A surface that mixes greasy side chains with amides, hydroxyls and exposed backbone poses a chemical problem: a binder has to cover the oily parts without cutting the polar ones off from hydrogen-bond partners. The site here, formed by helices and a loop, is such a surface. It belongs to a bacterial protein-glutamate O-methyltransferase, possibly just one domain of it.

Target sequence: MINTLAKQDLINRNYNHIYAHEMAHKSAGGQFAGAISIERNSEGIPVSGHVPIQMPTLNKKNPQQTIDHANTVIRAAMAPSDPSGQDYKVANQASQIKMQAQALKNKNQGKKLDVQA

The starting design is a 94-residue minibinder: DDEEDEEFEELKQMAKAVLIMYLTGEEPADVLKQAKKLLRKIKKSGLGKNADKLIKKAKKLKRLIREGASDKEFIKEVFSFFKFLEAAIKKAKQ

This is the structural model for those sequences.
Amino acid sequence: MINTLAKQDLINRNYNHIYAHEMAHKSAGGQFAGAISIERNSEGIPVSGHVPIQMPTLNKKNPQQTIDHANTVIRAAMAPSDPSGQDYKVANQASQIKMQAQALKNKNQGKKLDVQA
Amino acid sequence: DDEEDEEFEELKQMAKAVLIMYLTGEEPADVLKQAKKLLRKIKKSGLGKNADKLIKKAKKLKRLIREGASDKEFIKEVFSFFKFLEAAIKKAKQ
């Protein structure tokens, strides 16, 4: 009886913490965020959560679209109050894709300048 | 106490804001202004002597902003800052 009440309190505390973390990802990720999922151990205690975030792909015709998508992913990855190591990895991956899009944008502008010179 | 916990949470949010602003291409002057606010908040925090390494880390963030460091290098330094902050909070609560 006492152990059951303590277990339910632990379940509620873990759920609330994990859900708030994942809801921050989902809210900031907007259209790029999927559904929240929460993993439980064999005792039914929540132990982790996940929100899939659609990563940008390089849009060669419109690299600014890739940059804007990457910025959204960066904000989404860092949205929780306690970002995990995986969240930093996602932010870094989005930043790398953004850099590729930026370089392509600069190259396209350089080609226009070269023709003029 | 609850007031100190809110203060420590604010420090975390300010560090996140610096990182987000840097990675999303906010003007360097604006990012630097936010990093200066973070540094001031660390100095006034309840962390006391536990803040010495954080002060050094925040000053390094300011240098990296001025130098235009790569996003990868900046992320690494902010992640390190968070680890030191968590350790400093633990020590302050002991």
């Amino acid at each position: 009886m006492i152990n059951t009440l303590a277990k339910q309190d632990l379940i509620n505390r873990n759920y609330n913490h994990i859900y708030a973390h994942e809801m921050a990802h989902k809210s900031a990720g907007g259209q790029f965020a999927g559904a929240i999922s929460i993993e439980r151990n064999s005792e039914g205690i929540p132990v982790s959560g996940h929100v899939p975030i659609q990563m940008p792909t390089l849009n060669k015709k419109n690299p600014q679209q890739t940059i804007d998508h990457a910025n959204t992913v960066i904000r989404a990855a860092m949205a929780p109050s306690d970002p995990s190591g995986q969240d930093y990895k996602v932010a870094n991956q989005a930043s790398q894709i953004k850099m590729q899009a930026q370089a392509l944008k600069n190259k396209n502008q350089g080609k226009k300048l070269d023709v003029q010179a | 106490d609850d007031e100190e916990d809110e203060e420590f949470e604010e420090l975390k949010q300010m560090a996140k804001a610096v990182l987000i602003m840097y990675l999303t291409g906010e003007e360097p002057a604006d990012v630097l202004k936010q990093a200066k606010k973070l540094l001031r908040k660390i100095k006034k925090s309840g962390l006391g002597k536990n803040a010495d390494k954080l002060i050094k880390k925040a000053k390094k963030l300011k240098r990296l902003i001025r130098e235009g460091a790569s996003d990868k290098e900046f992320i690494k330094e902010v992640f390190s800052f968070f680890k030191f902050l968590e350790a400093a909070i633990k020590k302050a609560k002991q």

Its first helix lays L19, I20, L23 and T24 along the target's N71, I74, R75, M78 and Y88, while K16 hydrogen-bonds to the target backbone at M78, A79 and P80. Its fourth helix brings D71, I75, F79 and F82 against the target's G85, Y88, N92 and S95.

Every structure and binding effect here is a model's plausible guess, computed rather than measured. Each round is compared with the working design, the best so far, and substitutions are always in the binder.

Problem: Is binding better after K72S, or not?

Solution: Better, the model predicts. On the fourth helix, lysine only grazes the target's N92, whereas serine hydrogen-bonds to it. The gain could come from that bond or from shedding a long, charged side chain. K72S enters the working design.

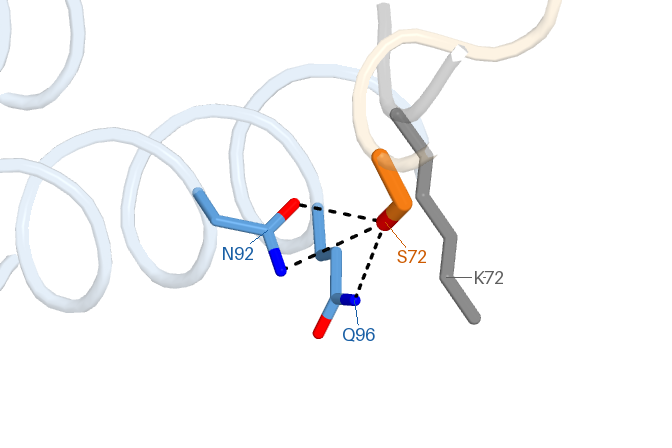
K72S beside the target's N92 and Q96, with the old side chain gray, the new one orange and target residues blue. Dashes in these pictures mark polar contacts in a single prediction; the description keeps to bonds found in a majority of the models.

Problem: Would F82M hurt how this binder sticks to the target?

Solution: No, it is expected to help a great deal. Both residues merely brush the target's Y88, so the contacts do not explain the gain. Flexible methionine may let the fourth helix settle more comfortably than a rigid ring does. F82M is kept.

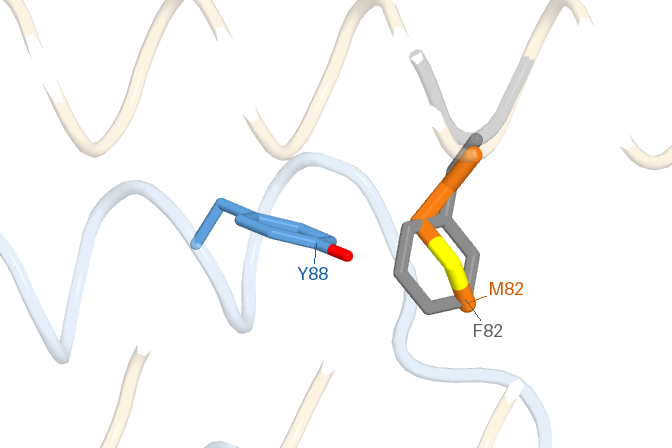
F82M near the target's Y88.

Problem: Would L23E be a step backward for this binder?

Solution: Yes, predicted binding worsens sharply. Leucine rests against the target's I74, and its backbone hydrogen-bonds to the target's K98. With glutamate, the model cannot place the binder reliably, probably because burying a charge against a hydrocarbon side chain is costly. Leucine stays.

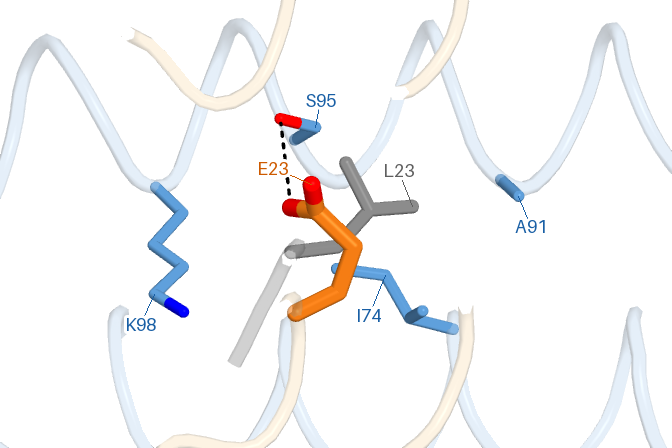
L23E with the target's I74, A91, S95 and K98.

Problem: Which direction does binding move with I20Q?

Solution: Steeply downward, by prediction. Isoleucine on the first helix presses against the target's M78, and with glutamine no convincing complex emerges. A polar amide is likely a poor companion for the greasy methionine. The substitution is dropped.

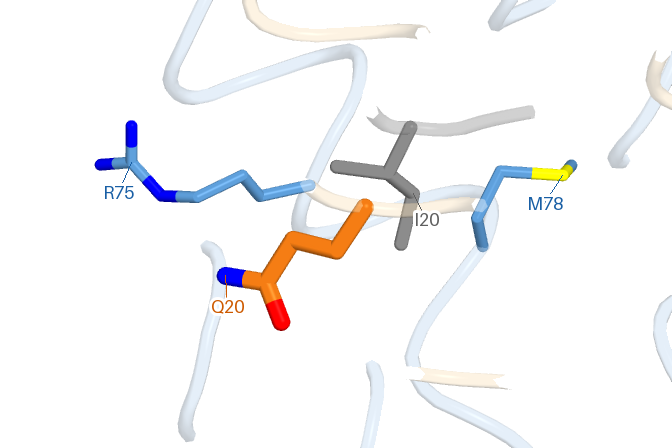
I20Q with the target's R75 and M78.

Problem: Is binding better after T24N, or not?

Solution: Not. It is predicted to be much worse. Threonine sits against the target's N71 and makes a backbone hydrogen bond to its K98; asparagine only skims its R75. The binder's K16 and I20 also lose their packing against the target's M78, suggesting that compact, branched threonine helps seat the first helix. Threonine stays.

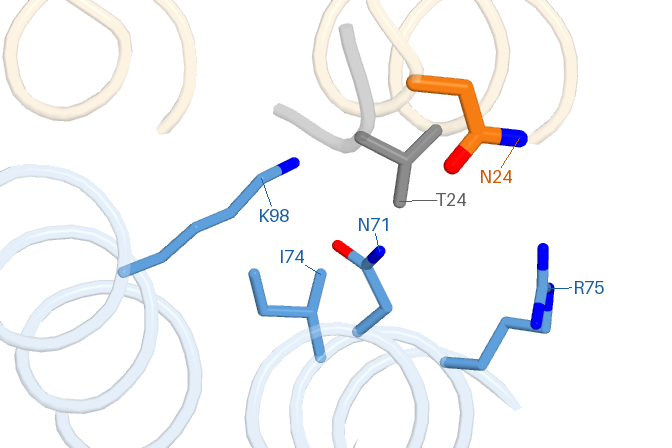
T24N with the target's N71, I74, R75 and K98.

Problem: Would L23F hurt how this binder sticks to the target?

Solution: Yes, it is predicted to hurt badly. Leucine's fit against the target's I74 gives way to an uncertain binding arrangement. Phenylalanine is hydrophobic too, so taken with L23E, this suggests that the spot demands leucine's size and shape as well as its greasiness. It is not kept.

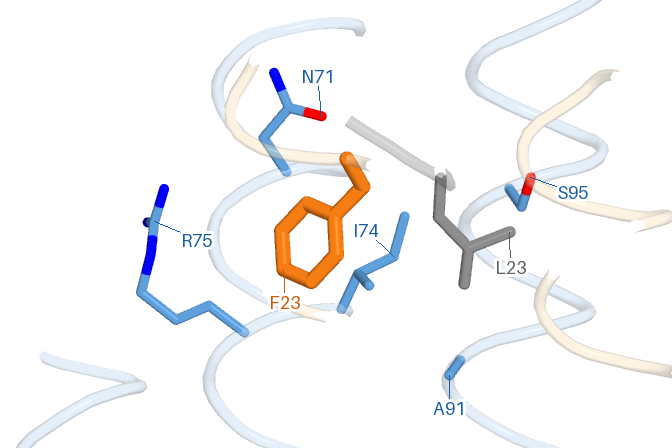
L23F with the target's N71, I74, R75, A91 and S95.

Problem: Would M82W+E86K be a step backward for this binder?

Solution: Yes, a long one in the model, which finds no dependable placement. Beforehand, methionine lightly touches the target's Y88, and the binder's E86 lies near the target's similarly negative D82. Lysine should ease that repulsion, while tryptophan may be too bulky, but the two effects cannot be separated here. Both substitutions are discarded.

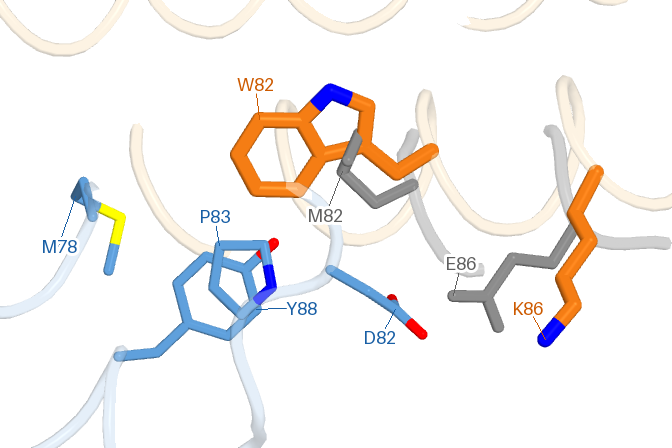
M82W+E86K with the target's M78, D82, P83 and Y88.

Problem: Which direction does binding move with I20R?

Solution: Far downward, the model says. Isoleucine's contact with the target's M78 gives way to a complex too uncertain to read. As with glutamine, a polar end seems ill suited here, and the target's nearby R75 may add repulsion. Isoleucine remains.

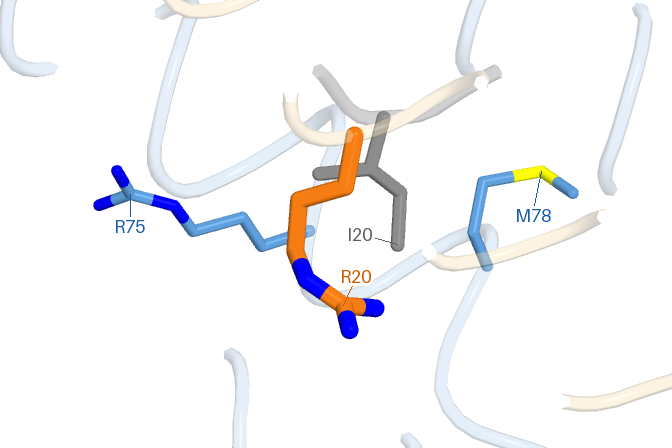
I20R with the target's R75 and M78.

Problem: Is binding better after K12E, or not?

Solution: Not. It is predicted to be worse. Lysine and glutamate on the first helix each only graze the target's loop at S81, so direct contacts give no reason. The reversed charge might be unwelcome near the target's acidic D82. Lysine is retained.

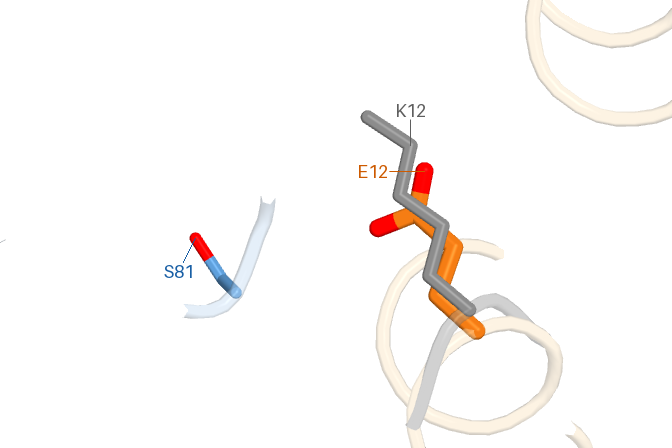
K12E near the target's S81.

Problem: Would E9W hurt how this binder sticks to the target?

Solution: No, likely no real effect on computed binding. Glutamate and tryptophan both have only glancing contact with the target's S81. At this edge of the interface, a large ring apparently finds little to cover. The working design is unchanged.

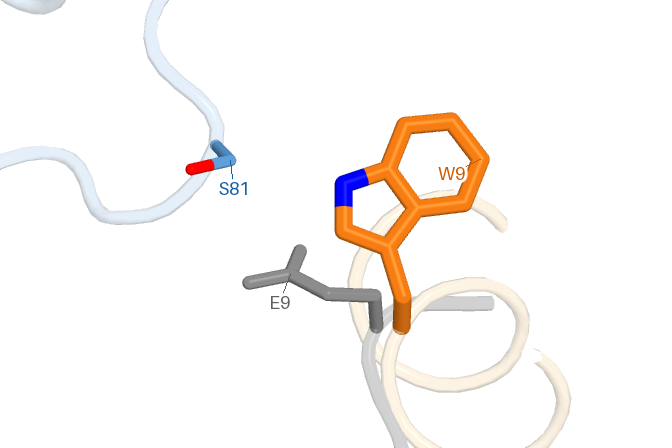
E9W near the target's S81.

Problem: Would Q13Y+T24R be a step backward for this binder?

Solution: Yes, modelled binding worsens greatly. Q13's light touch on the target's S81 disappears, as do T24's contacts with its N71 and K98, and neither replacement finds a steady partner.

The binder shifts: its E9 hydrogen-bonds to the target's S81, its I20 meets R75, and its D71 forms a salt bridge with K98. However, its K16 loses both packing against the target's M78 and hydrogen bonds to the backbone of M78 and P80. The new contacts apparently fail to compensate. Neither substitution can be blamed alone, and neither is kept.

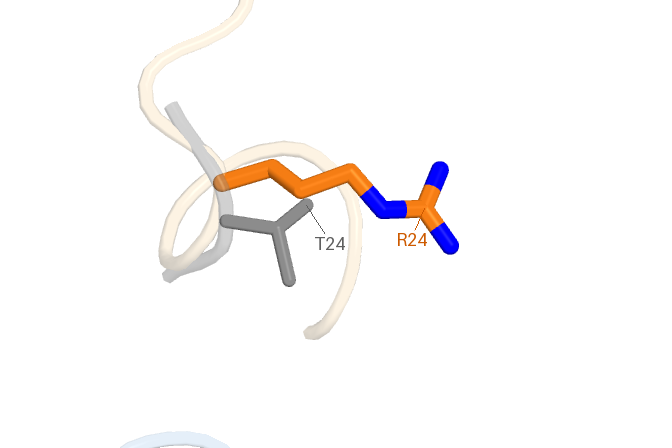
T24R, with the old binder laid onto the new pose and no target residue close enough to draw.

Problem: Which direction does binding move with F79M?

Solution: Nowhere; the prediction stays about flat. Phenylalanine on the fourth helix covers the target's G85 and Y88, while methionine covers only Y88. Elsewhere, the binder's E9 gains a hydrogen bond to the target's S81, and its K16 stops leaning on M78. An aromatic ring seems optional, but phenylalanine stays.

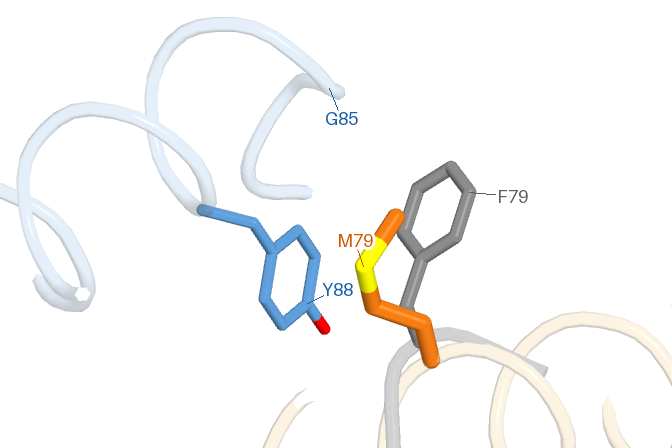
F79M with the target's G85 and Y88.

Problem: Is binding better after S72G, or not?

Solution: Not better; essentially unchanged in the model. Glycine gives up serine's hydrogen bond to the target's N92 and hardly reaches it, while the binder's E9 again bonds to the target's S81. This suggests that K72S helps more by removing lysine than by adding a hydroxyl. Serine is retained.

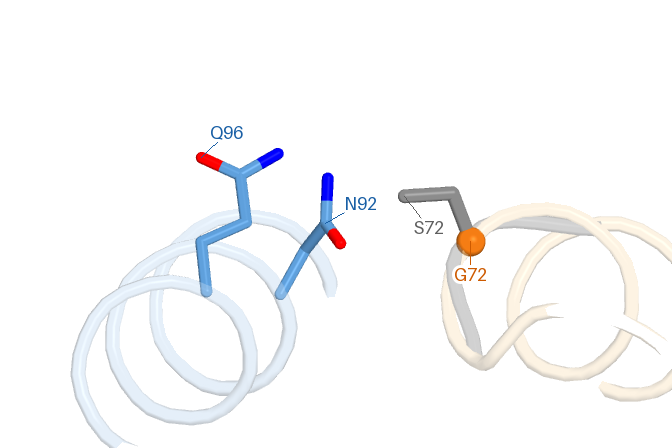
S72G with the target's N92 and Q96.

Problem: Would D71N+I75V hurt how this binder sticks to the target?

Solution: No, it is predicted to help, actually. Asparagine keeps aspartate's hydrogen bond to the target's S95, and valine keeps isoleucine's contacts with its Y88 and N92. The additions are elsewhere: the binder's L23 now also nestles against the target's A91 and S95, and its E9 bonds to S81. A neutral amide and a smaller hydrophobic group may together allow closer seating, though neither is tested alone. Both join the working design.

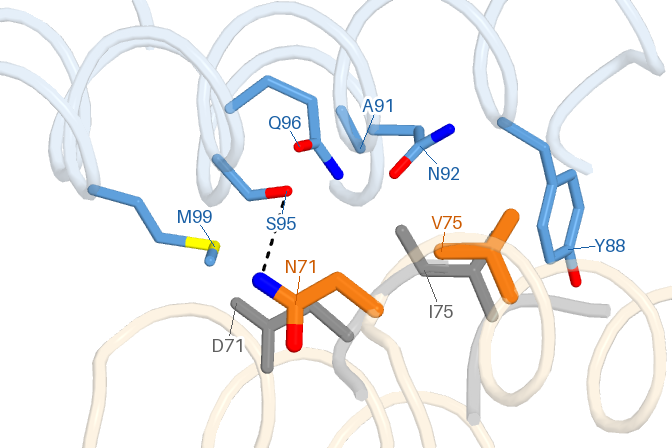
D71N+I75V with the target's Y88, A91, N92, S95, Q96 and M99.

Problem: Would I20Q be a step backward for this updated binder?

Solution: Yes, predicted binding worsens, though less drastically than before. This time the complex holds, and glutamine lies against the target's M78 as isoleucine does. The revised interface may tolerate the amide better, but a hydrocarbon still seems the better match. Isoleucine stays.

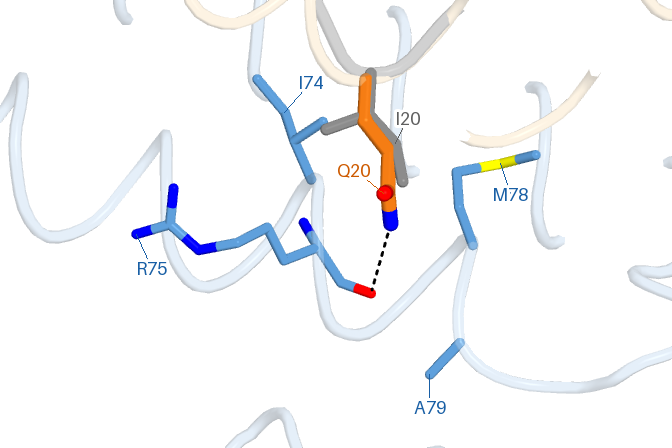
I20Q with the target's I74, R75, M78 and A79.

Problem: Which direction does binding move with F79H?

Solution: Nowhere; computed binding stays roughly level. Histidine keeps phenylalanine's contact with the target's Y88 and loses the one with G85. Methionine does the same, so reaching Y88 may be enough here. The substitution is not adopted.

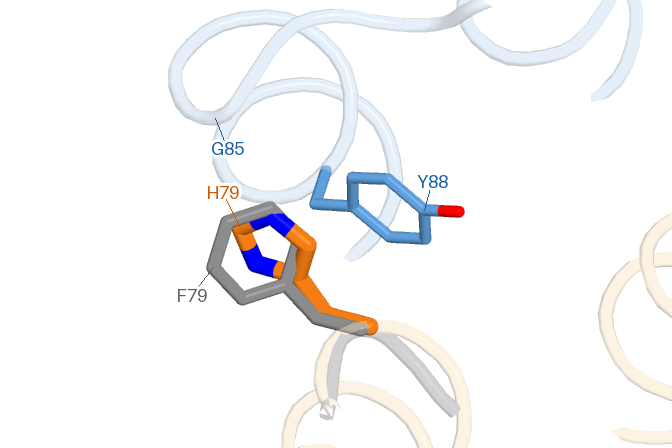
F79H with the target's G85 and Y88.

The best design overall carries D71N+K72S+I75V+F82M. It is predicted to bind far better than the start, with a confidently modelled interface.

Final sequence: DDEEDEEFEELKQMAKAVLIMYLTGEEPADVLKQAKKLLRKIKKSGLGKNADKLIKKAKKLKRLIREGASNSEFVKEVFSFMKFLEAAIKKAKQ

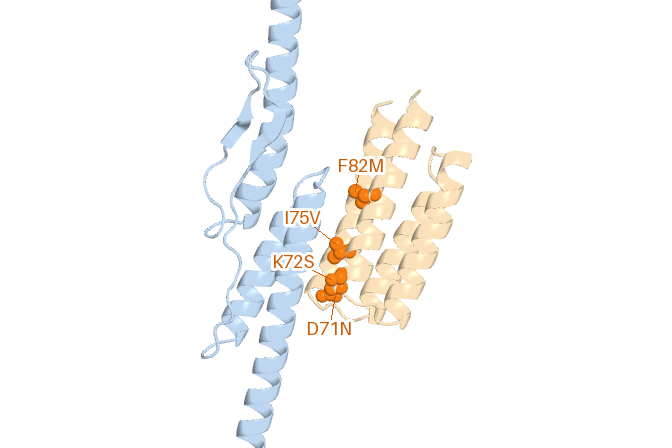
The whole final complex, with the target pale blue, the binder pale orange and side chains that differ from the start as orange spheres.

What does this target want from a binder? The predictions favor a closely fitted, largely hydrophobic first helix: I20 against the target's M78, L23 against its I74, A91 and S95, and compact T24 beside its N71 and I74. The binder's L19 and K16, never varied, complete that face, with L19 touching the target's M78 and Y88 and K16 bonding to its backbone from M78 to P80.

On the binder's fourth helix, the predictions favor modest side chains: asparagine at 71 together with valine at 75, facing the target's S95, N92 and Y88, a small residue at 72, and methionine over phenylalanine at 82. Binder position 79 accepts phenylalanine, methionine or histidine against the target's Y88, and position 9 tolerates tryptophan without gain.

In the binder, they argue against polar or charged residues at 20, a charge or an aromatic ring at 23, asparagine at 24 and glutamate at 12, and against the combinations M82W+E86K and Q13Y+T24R.